The target is an Actinomycetes protein, the elongation factor G-binding protein C-terminal treble-clef zinc-finger domain-containing protein.

Target sequence: MTEAQIRRAMSNCSRGDASAMTLPKDFAERDWPSLTFLGWRDPKLDQRGYVLRWRDGRPVGLLLRAAGSSMSRGRAAMCLLCQAVRTADEVTLFTARRAGDAGRRGDTVGTYVCAALNCIPGDELATRLDAFLDEVLHP

Starting minibinder sequence: QLTPEKSALQLIQQLTVKSGGKIETWEQAYDAVLRSPKEAKRIARKHGISEEEFREIARTMAMAAFRLKN

A model of the two together, with the target as the first chain:
């Protein structure tokens, strides 16, 4: 996949937001057809994260914003994707703006995910991610 | 498979998100669970426990999700 293809795959943000995205260093080396998803935090825009899902032979990308403050260690949270229970600094709240008119009105979908967005895929992770993508993109 | 504890935490997290930031304490989170009797009944039945048992688990998980650091 090319950089331009990845930026065009971003489905819930402006072209400016897609242009500002810092790609992971190893993206060109990835075996894209075998990936369930790729998630990473923006190293420059520290509240941003991204998820790229290879779905039906096409990339689908989401911009996520970390909604939490640098609050309380020790609080329990469960990741949507891997369902691990960890501390709130290891699993945090992200929001994704909805696509279409709902997003233009400011509607978002929130979920808890590992803060590094790097969960190891399990059997049901893709199903849970696809359900979340559908909630964001097909309101 | 989710345990009853994970199911309670999942419900608490869903309610917290829906609140738009209005749930900030474990008491508020637990109150939100109490105001969701249909969901509590469904989850309790799924796990084969009483609604009272589920509410006690949810109280514990609300405290875990919102406890303040001393």
């Amino acid at each position: 996949m090319t950089e331009a293809q990845i930026r065009r795959a971003m489905s819930n943000c402006s072209r400016g937001d897609a242009s500002a995205m810092t790609l992971p260093k190893d993206f060109a080396e990835r075996d894209w057809p075998s990936l369930t998803f790729l998630g990473w935090r923006d190293p420059k825009l520290d509240q941003r994260g991204y998820v790229l899902r290879w779905r039906d032979g096409r990339p689908v990308g989401l911009l996520l914003r970390a909604a939490g403050s640098s609050m309380s260690r020790g609080r329990a949270a469960m990741c949507l994707l891997c369902q691990a229970v960890r501390t709130a600094d290891e699993v945090t709240l992200f929001t994704a703006r909805r696509a279409g008119d709902a997003g233009r009105r400011g509607d978002t979908v929130g979920t808890y995910v590992c803060a590094a967005l790097n969960c190891i895929p399990g059997d049901e992770l893709a199903t849970r991610l696809d359900a979340f993508l559908d909630e964001v993109l097909h309101p | 498979q989710l345990t009853p504890e994970k199911s309670a935490l999942q419900l608490i997290q869903q309610l917290t998100v829906k609140s738009g930031g209005k749930i900030e304490t474990w008491e508020q989170a637990y109150d939100a669970v109490l105001r969701s009797p249909k969901e509590a009944k469904r989850i309790a039945r799924k796990h084969g426990i009483s609604e009272e048992e589920f509410r006690e688990i949810a109280r514990t998980m609300a405290m875990a999700a919102f406890r303040l650091k001393n």

All structures here are computed rather than measured, as is every verdict on whether a replacement strengthens, weakens or preserves binding.

What is the expected effect of L2V and V17K on the starting design's binding?

Result: They are expected to diminish binding greatly, so the start remains the working design. The binder's loop residue Leu2 rests against target Met78 and Gln83, and its Val17, in helix 1, against target Gly110 and Tyr112. The variant cannot be placed reliably on the target. A charge on that uncharged patch may be costly, though the shorter side chain at position 2 could also matter.

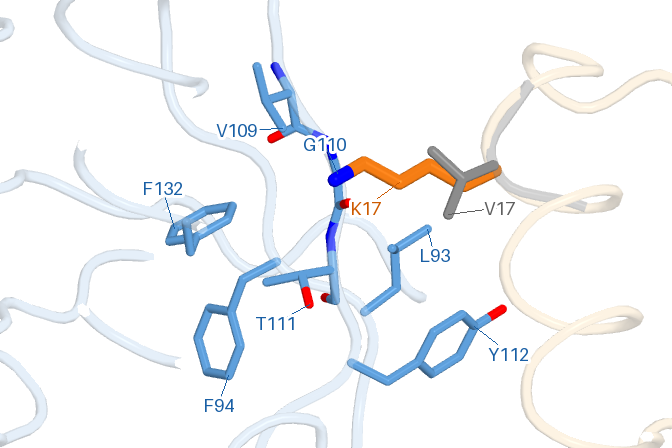
V17K is laid onto the earlier design's pose, with the old side chain gray, the new one orange and target residues, including Gly110 and Tyr112, blue. Each close-up shows one of several predicted models, with close polar atoms joined by dashes; the text follows the consensus of the predictions, so the two can differ.

Do K6L and F66R make this a better binder?

Result: No, a far worse one is predicted, with no dependable bound structure. Binder Lys6, in helix 1, lies along target Met78 and Val85 and hydrogen-bonds to the backbone of Gln83, which a leucine side chain cannot do. Binder Phe66, in a loop, grazes target Arg75, where another arginine might be repelled. Either replacement could be responsible.

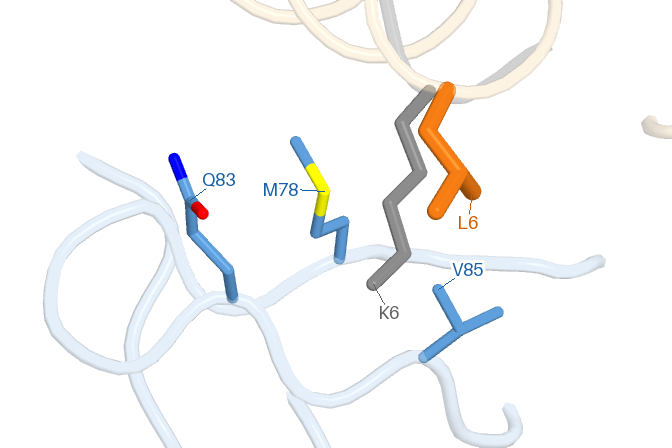
K6L is shown with target Met78, Gln83 and Val85.

What do L9Y and R67N do to binding?

Result: They severely impair predicted binding and leave the binder's placement uncertain. Binder Leu9, in helix 1, nestles among target Ala76, Ala77, Met78 and Val85, while binder Arg67, in a loop, only brushes target Ser72, Gly74 and Arg75. A bulky, more polar tyrosine on that hydrophobic patch seems the likelier cause, but the two effects are not separated.

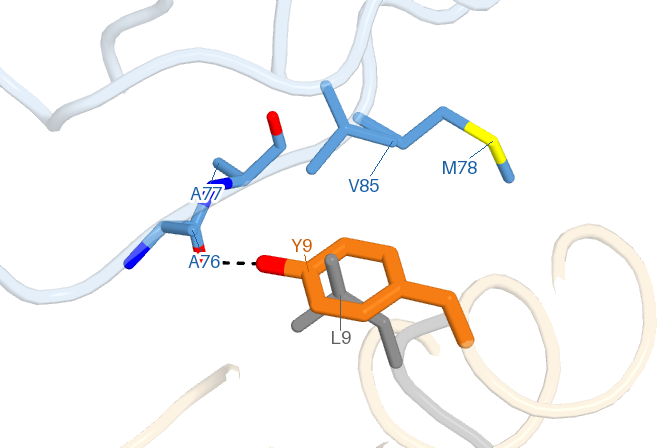
L9Y is shown with target Ala76, Ala77, Met78 and Val85.

How are A64V and A65F expected to affect binding?

Result: They are expected to have little net effect, and neither is kept. In the binder's helix 4, Phe65 reaches target Ala77 and Tyr112, whereas Ala65 only skims Arg75 and Ala76. However, binder Val64 lacks the backbone hydrogen bond that Ala64 makes with target Ala76. Elsewhere, binder Phe66 settles against target Arg75, and binder Leu9 loses its packing against target Ala76. The gains and losses may cancel.

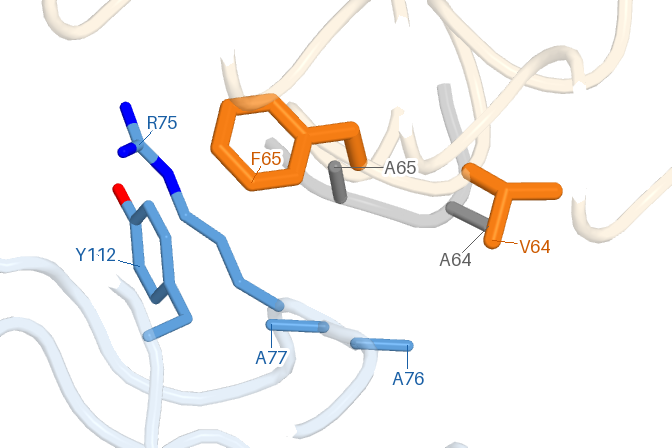
A65F and A64V are shown with target Arg75, Ala76, Ala77 and Tyr112.

Is the binder better with L2F and A64G?

Result: No, it is predicted to be worse, and no trustworthy complex emerges. Phenylalanine may fit target Met78 and Gln83 less well than binder Leu2 does. Glycine tends to loosen helices, so it could also unsettle the backbone hydrogen bond between binder position 64 and target Ala76.

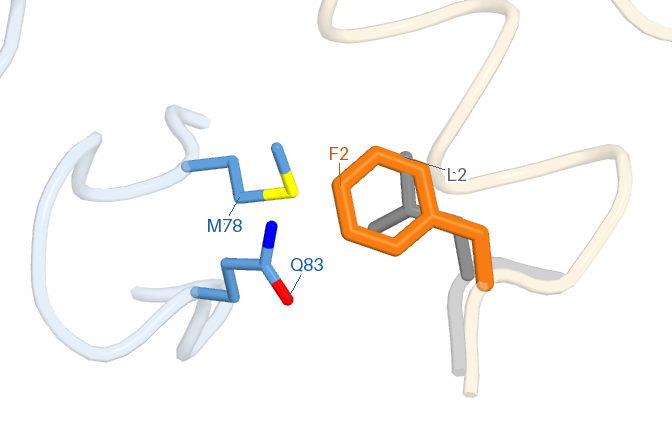
L2F is laid onto the earlier design's pose beside target Met78 and Gln83.

What does R67P do to binding?

Result: It enhances predicted binding and enters the working design. Where binder Arg67 makes only glancing contact with the target's loop, Pro67 sits against target Arg75. Binder Phe66 also closes onto that arginine, although binder Leu9 draws away from target Ala76. Proline plausibly helps by stiffening the binder's loop and removing a positive charge next to a positive target residue.

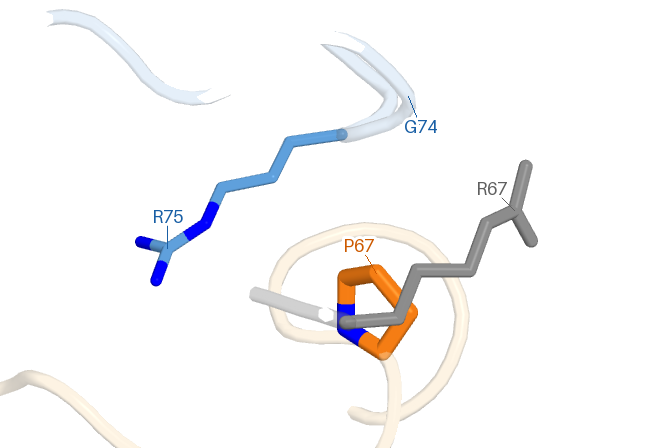
R67P is shown with target Gly74 and Arg75.

What effect should Q10D and E24Q have on binding?

Result: They are expected to diminish it sharply, with no reliable placement on the target. Binder Gln10, in helix 1, leans on target Met78, while the binder's loop residue Glu24 has no consistent partner. Aspartate is shorter than glutamine, charged and less suited to a helix, which makes Q10D the stronger suspect without clearing E24Q.

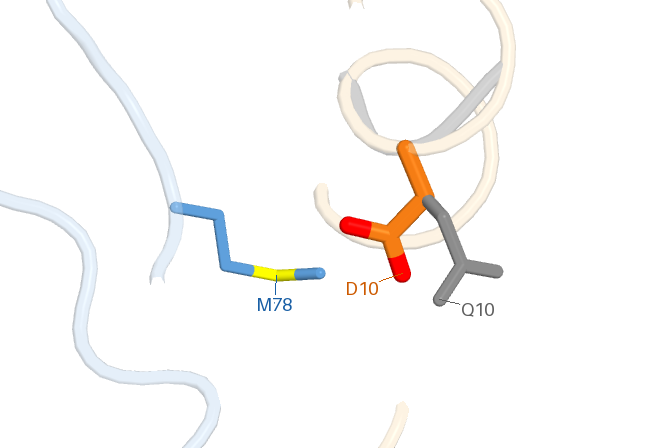
Q10D is laid onto the earlier design's pose beside target Met78.

Do K6R and A65V improve the binder?

Result: No, they make it far worse in the prediction, and its position on the target becomes doubtful. Arginine keeps the charge of binder Lys6, but its broad tip may not reproduce the fit against target Met78 and Val85 or the bond to Gln83. Valine at binder position 65 branches close to the backbone and may sit awkwardly by target Arg75 and Ala76.

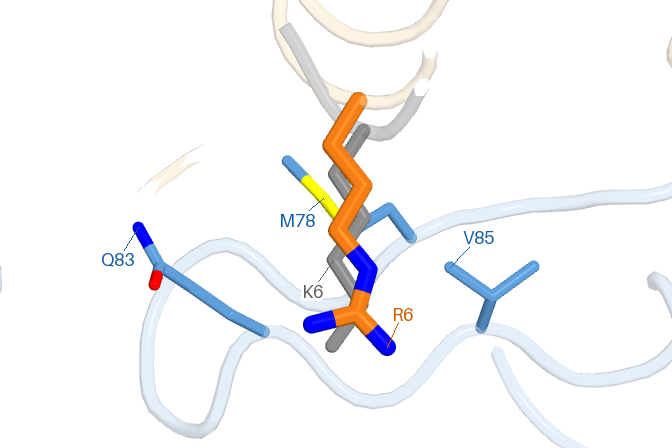
K6R is shown with target Met78, Gln83 and Val85.

What happens to binding with A64V and A65E?

Result: Predicted binding is badly impaired, and no convincing bound arrangement is found. The two binder alanines lie by target Ala76, with Ala64 bonded to its backbone. That bond is absent in the earlier Val64 variant, where Phe65 may compensate. Glutamate appears to offer no such help, despite the positive charge of target Arg75 nearby.

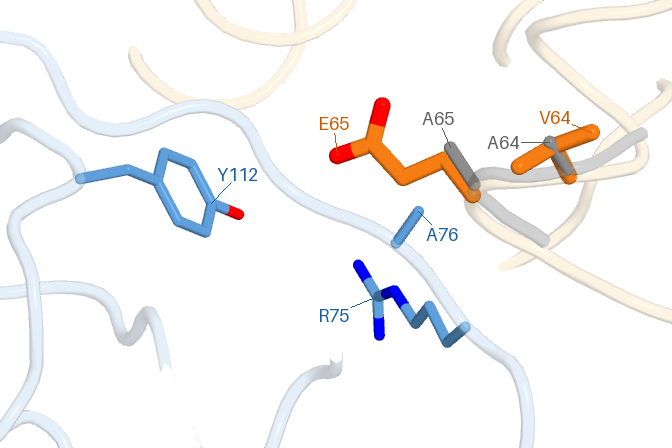
A65E and A64V are shown with target Arg75, Ala76 and Tyr112.

What is the expected effect of V17I and K46E?

Result: They are expected to enhance binding, and both join the working design. Binder Ile17 keeps valine's contacts with target Gly110 and Tyr112 and extends to Leu93, suggesting that a slightly larger hydrophobic side chain fills this patch better. Binder position 46, in helix 3, has no lasting contact before or after, though its charge reversal could contribute indirectly.

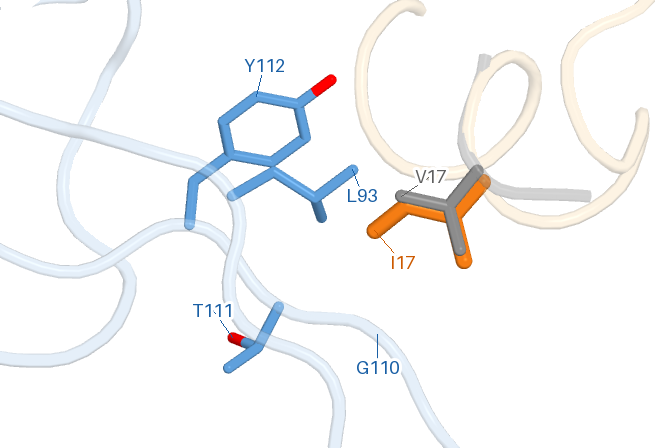
V17I is shown with target Leu93, Gly110, Thr111 and Tyr112.

Do A65T and P67K make a better binder?

Result: No, a much worse one is predicted. Binder Thr65 gains hydrogen bonds, one through its own backbone to target Arg75 and another to the backbone of target Ala76. Binder Lys67, however, lies against target Ser72, giving up proline's packing with Gly74 and Arg75. A flexible, positive residue there may cost more than the new bonds supply, and threonine may carry its own penalty.

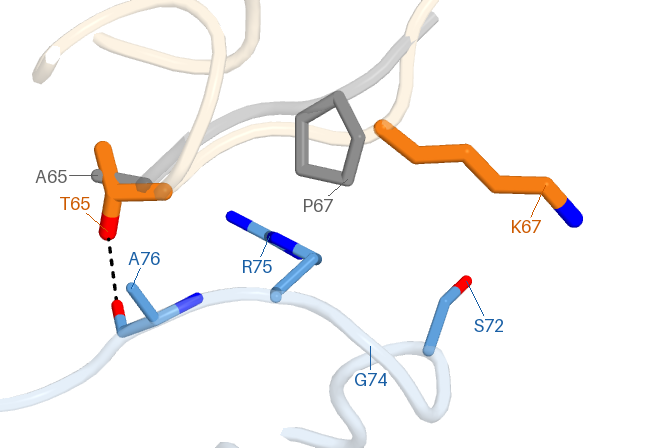
P67K and A65T are shown with target Ser72, Gly74, Arg75 and Ala76.

What does T16V do to binding?

Result: It leaves predicted binding about the same and is not adopted. Binder Thr16, in helix 1, only grazes target Tyr112, as does the similarly shaped valine. The threonine hydroxyl seems to matter little at this edge of the interface.

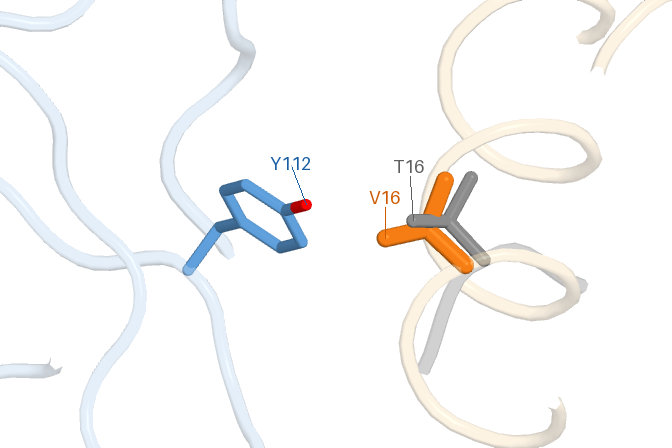
T16V is shown with target Tyr112.

How is T16K expected to affect binding?

Result: It is expected to diminish binding greatly. In place of threonine's light touch on target Tyr112, binder Lys16 brings a positive charge close to target Arg75. Since neutral valine is tolerated here, repulsion is a more plausible explanation than the loss of threonine.

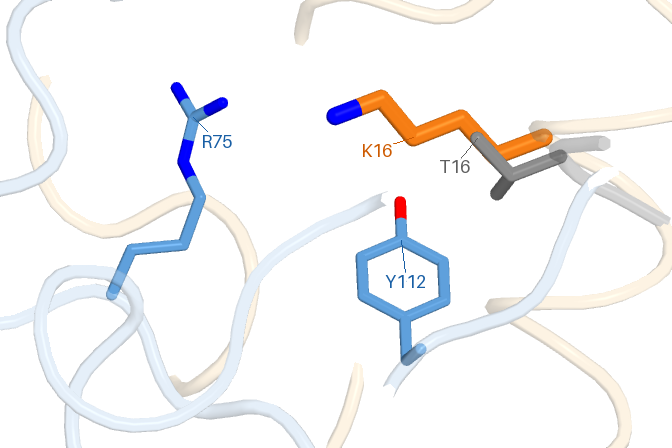
T16K is shown with target Arg75 and Tyr112.

Is this a better binder with K6W and Q10L?

Result: No, it is computed to be far worse. Binder Trp6 still covers target Met78 and Val85 but lacks lysine's hydrogen bond to the Gln83 backbone. Binder Leu10 meets target Leu80, where Gln10 meets Met78. Extra hydrophobic surface seems a poor substitute for the original contacts, though each replacement's share is unknown.

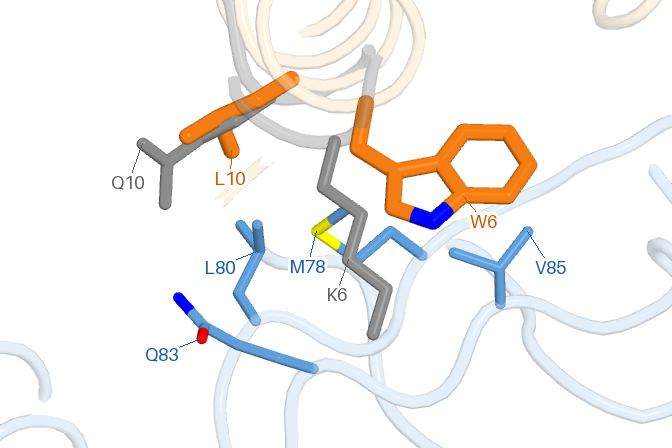
K6W and Q10L are shown with target Met78, Leu80, Gln83 and Val85.

What do E24D and A65D do to binding?

Result: They strongly impair modelled binding, leaving the complex unresolved. In the working design, binder Glu24 and Ala65 both lightly touch target Arg75, and Ala65 also skims target Ala76. Aspartate at 65 may weaken helix 4 or be partly buried without a partner, while shortening the side chain at 24 could reduce its attraction to the arginine.

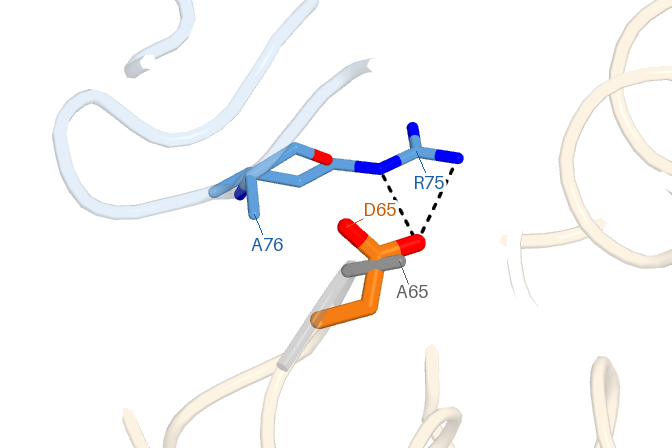
A65D is shown with target Arg75 and Ala76.

What effect are A65F and L68P expected to have?

Result: They are expected to enhance binding, and the working design takes both. Binder Phe65 replaces alanine's faint contacts with a ring set against target Ala77 and Tyr112, and binder Ile17 now also meets target Thr111. This hydrophobic packing is a likely benefit, here with binder Ala64 retained. Binder position 68 makes no stable contact as leucine or proline, but proline could help by shaping the loop.

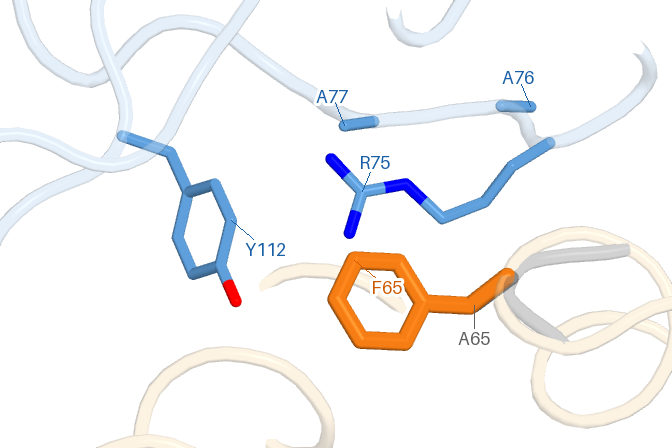
A65F is shown with target Arg75, Ala76, Ala77 and Tyr112.

Does P67H make the binder better?

Result: No, it is predicted to be about the same, so proline stays. Binder His67 only brushes target Gly74 and Arg75, whereas Pro67 presses against the arginine. Meanwhile, binder Leu9 regains target Ala76, and binder Ala64 gains a backbone-to-backbone hydrogen bond with target Arg75. These gains may offset the looser loop contact.

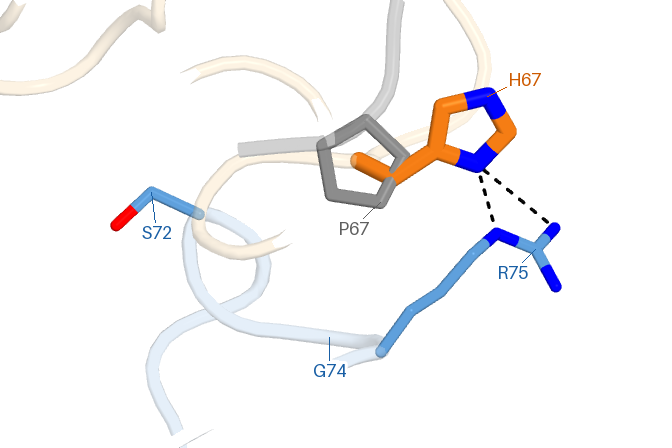
P67H is shown with target Ser72, Gly74 and Arg75.

What happens to binding with L9N and Q13D?

Result: Predicted binding is heavily impaired, and the variant has no credible placement. Binder Leu9 sits against target Ala77, Met78 and Val85. A turn along helix 1, binder Gln13 contacts target Ala77, Met78 and Tyr112 and hydrogen-bonds to the Met78 backbone. Polar asparagine and short, charged aspartate probably suit this largely hydrophobic surface poorly, and either could explain the loss.

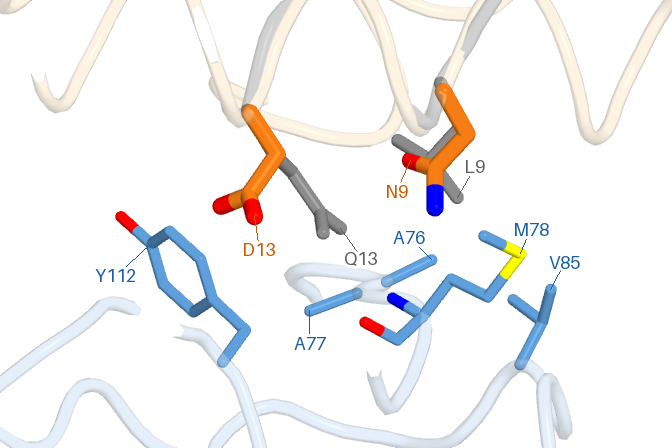
L9N and Q13D are laid onto the earlier design's pose near target Ala77, Met78, Val85 and Tyr112.

Which design ranks best overall?

It is the one carrying V17I, K46E, A65F, R67P and L68P. It is predicted to bind far better than the start, and its interface is modelled with confidence.

Final sequence: QLTPEKSALQLIQQLTIKSGGKIETWEQAYDAVLRSPKEAKRIAREHGISEEEFREIARTMAMAFFPPKN

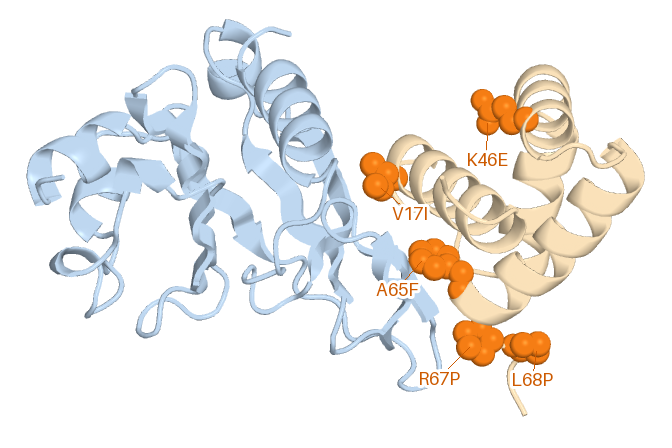
The final complex is shown with the target pale blue, the binder pale orange and the side chains that differ from the start as orange spheres.

What does this target want from a binder?

The predictions favor a helix that covers the target's strand residues around Met78. Binder Leu2 and Leu9 supply hydrophobic packing, Gln10 rests on the methionine, and the long, polar Lys6 and Gln13 combine packing with hydrogen bonds to the target backbone. Every variant altering these positions ranks lower, although each carries two replacements. At binder position 17, the favored design has isoleucine, a hydrophobic side chain long enough to reach target Leu93.

Near the binder's C-terminus, the predictions favor Ala64 with its backbone bond to target Ala76, an aromatic Phe65 against target Ala77 and Tyr112, and Pro67 against target Arg75, with histidine about as good at 67. Binder Glu46 and Pro68 are carried along without separate evidence of benefit.

The predictions argue against positive charge near target Arg75, most clearly at binder position 16. With less certainty, they also disfavor lysine at binder position 17, short polar or acidic side chains at 9, 10 and 13, and acidic or beta-branched ones at 65.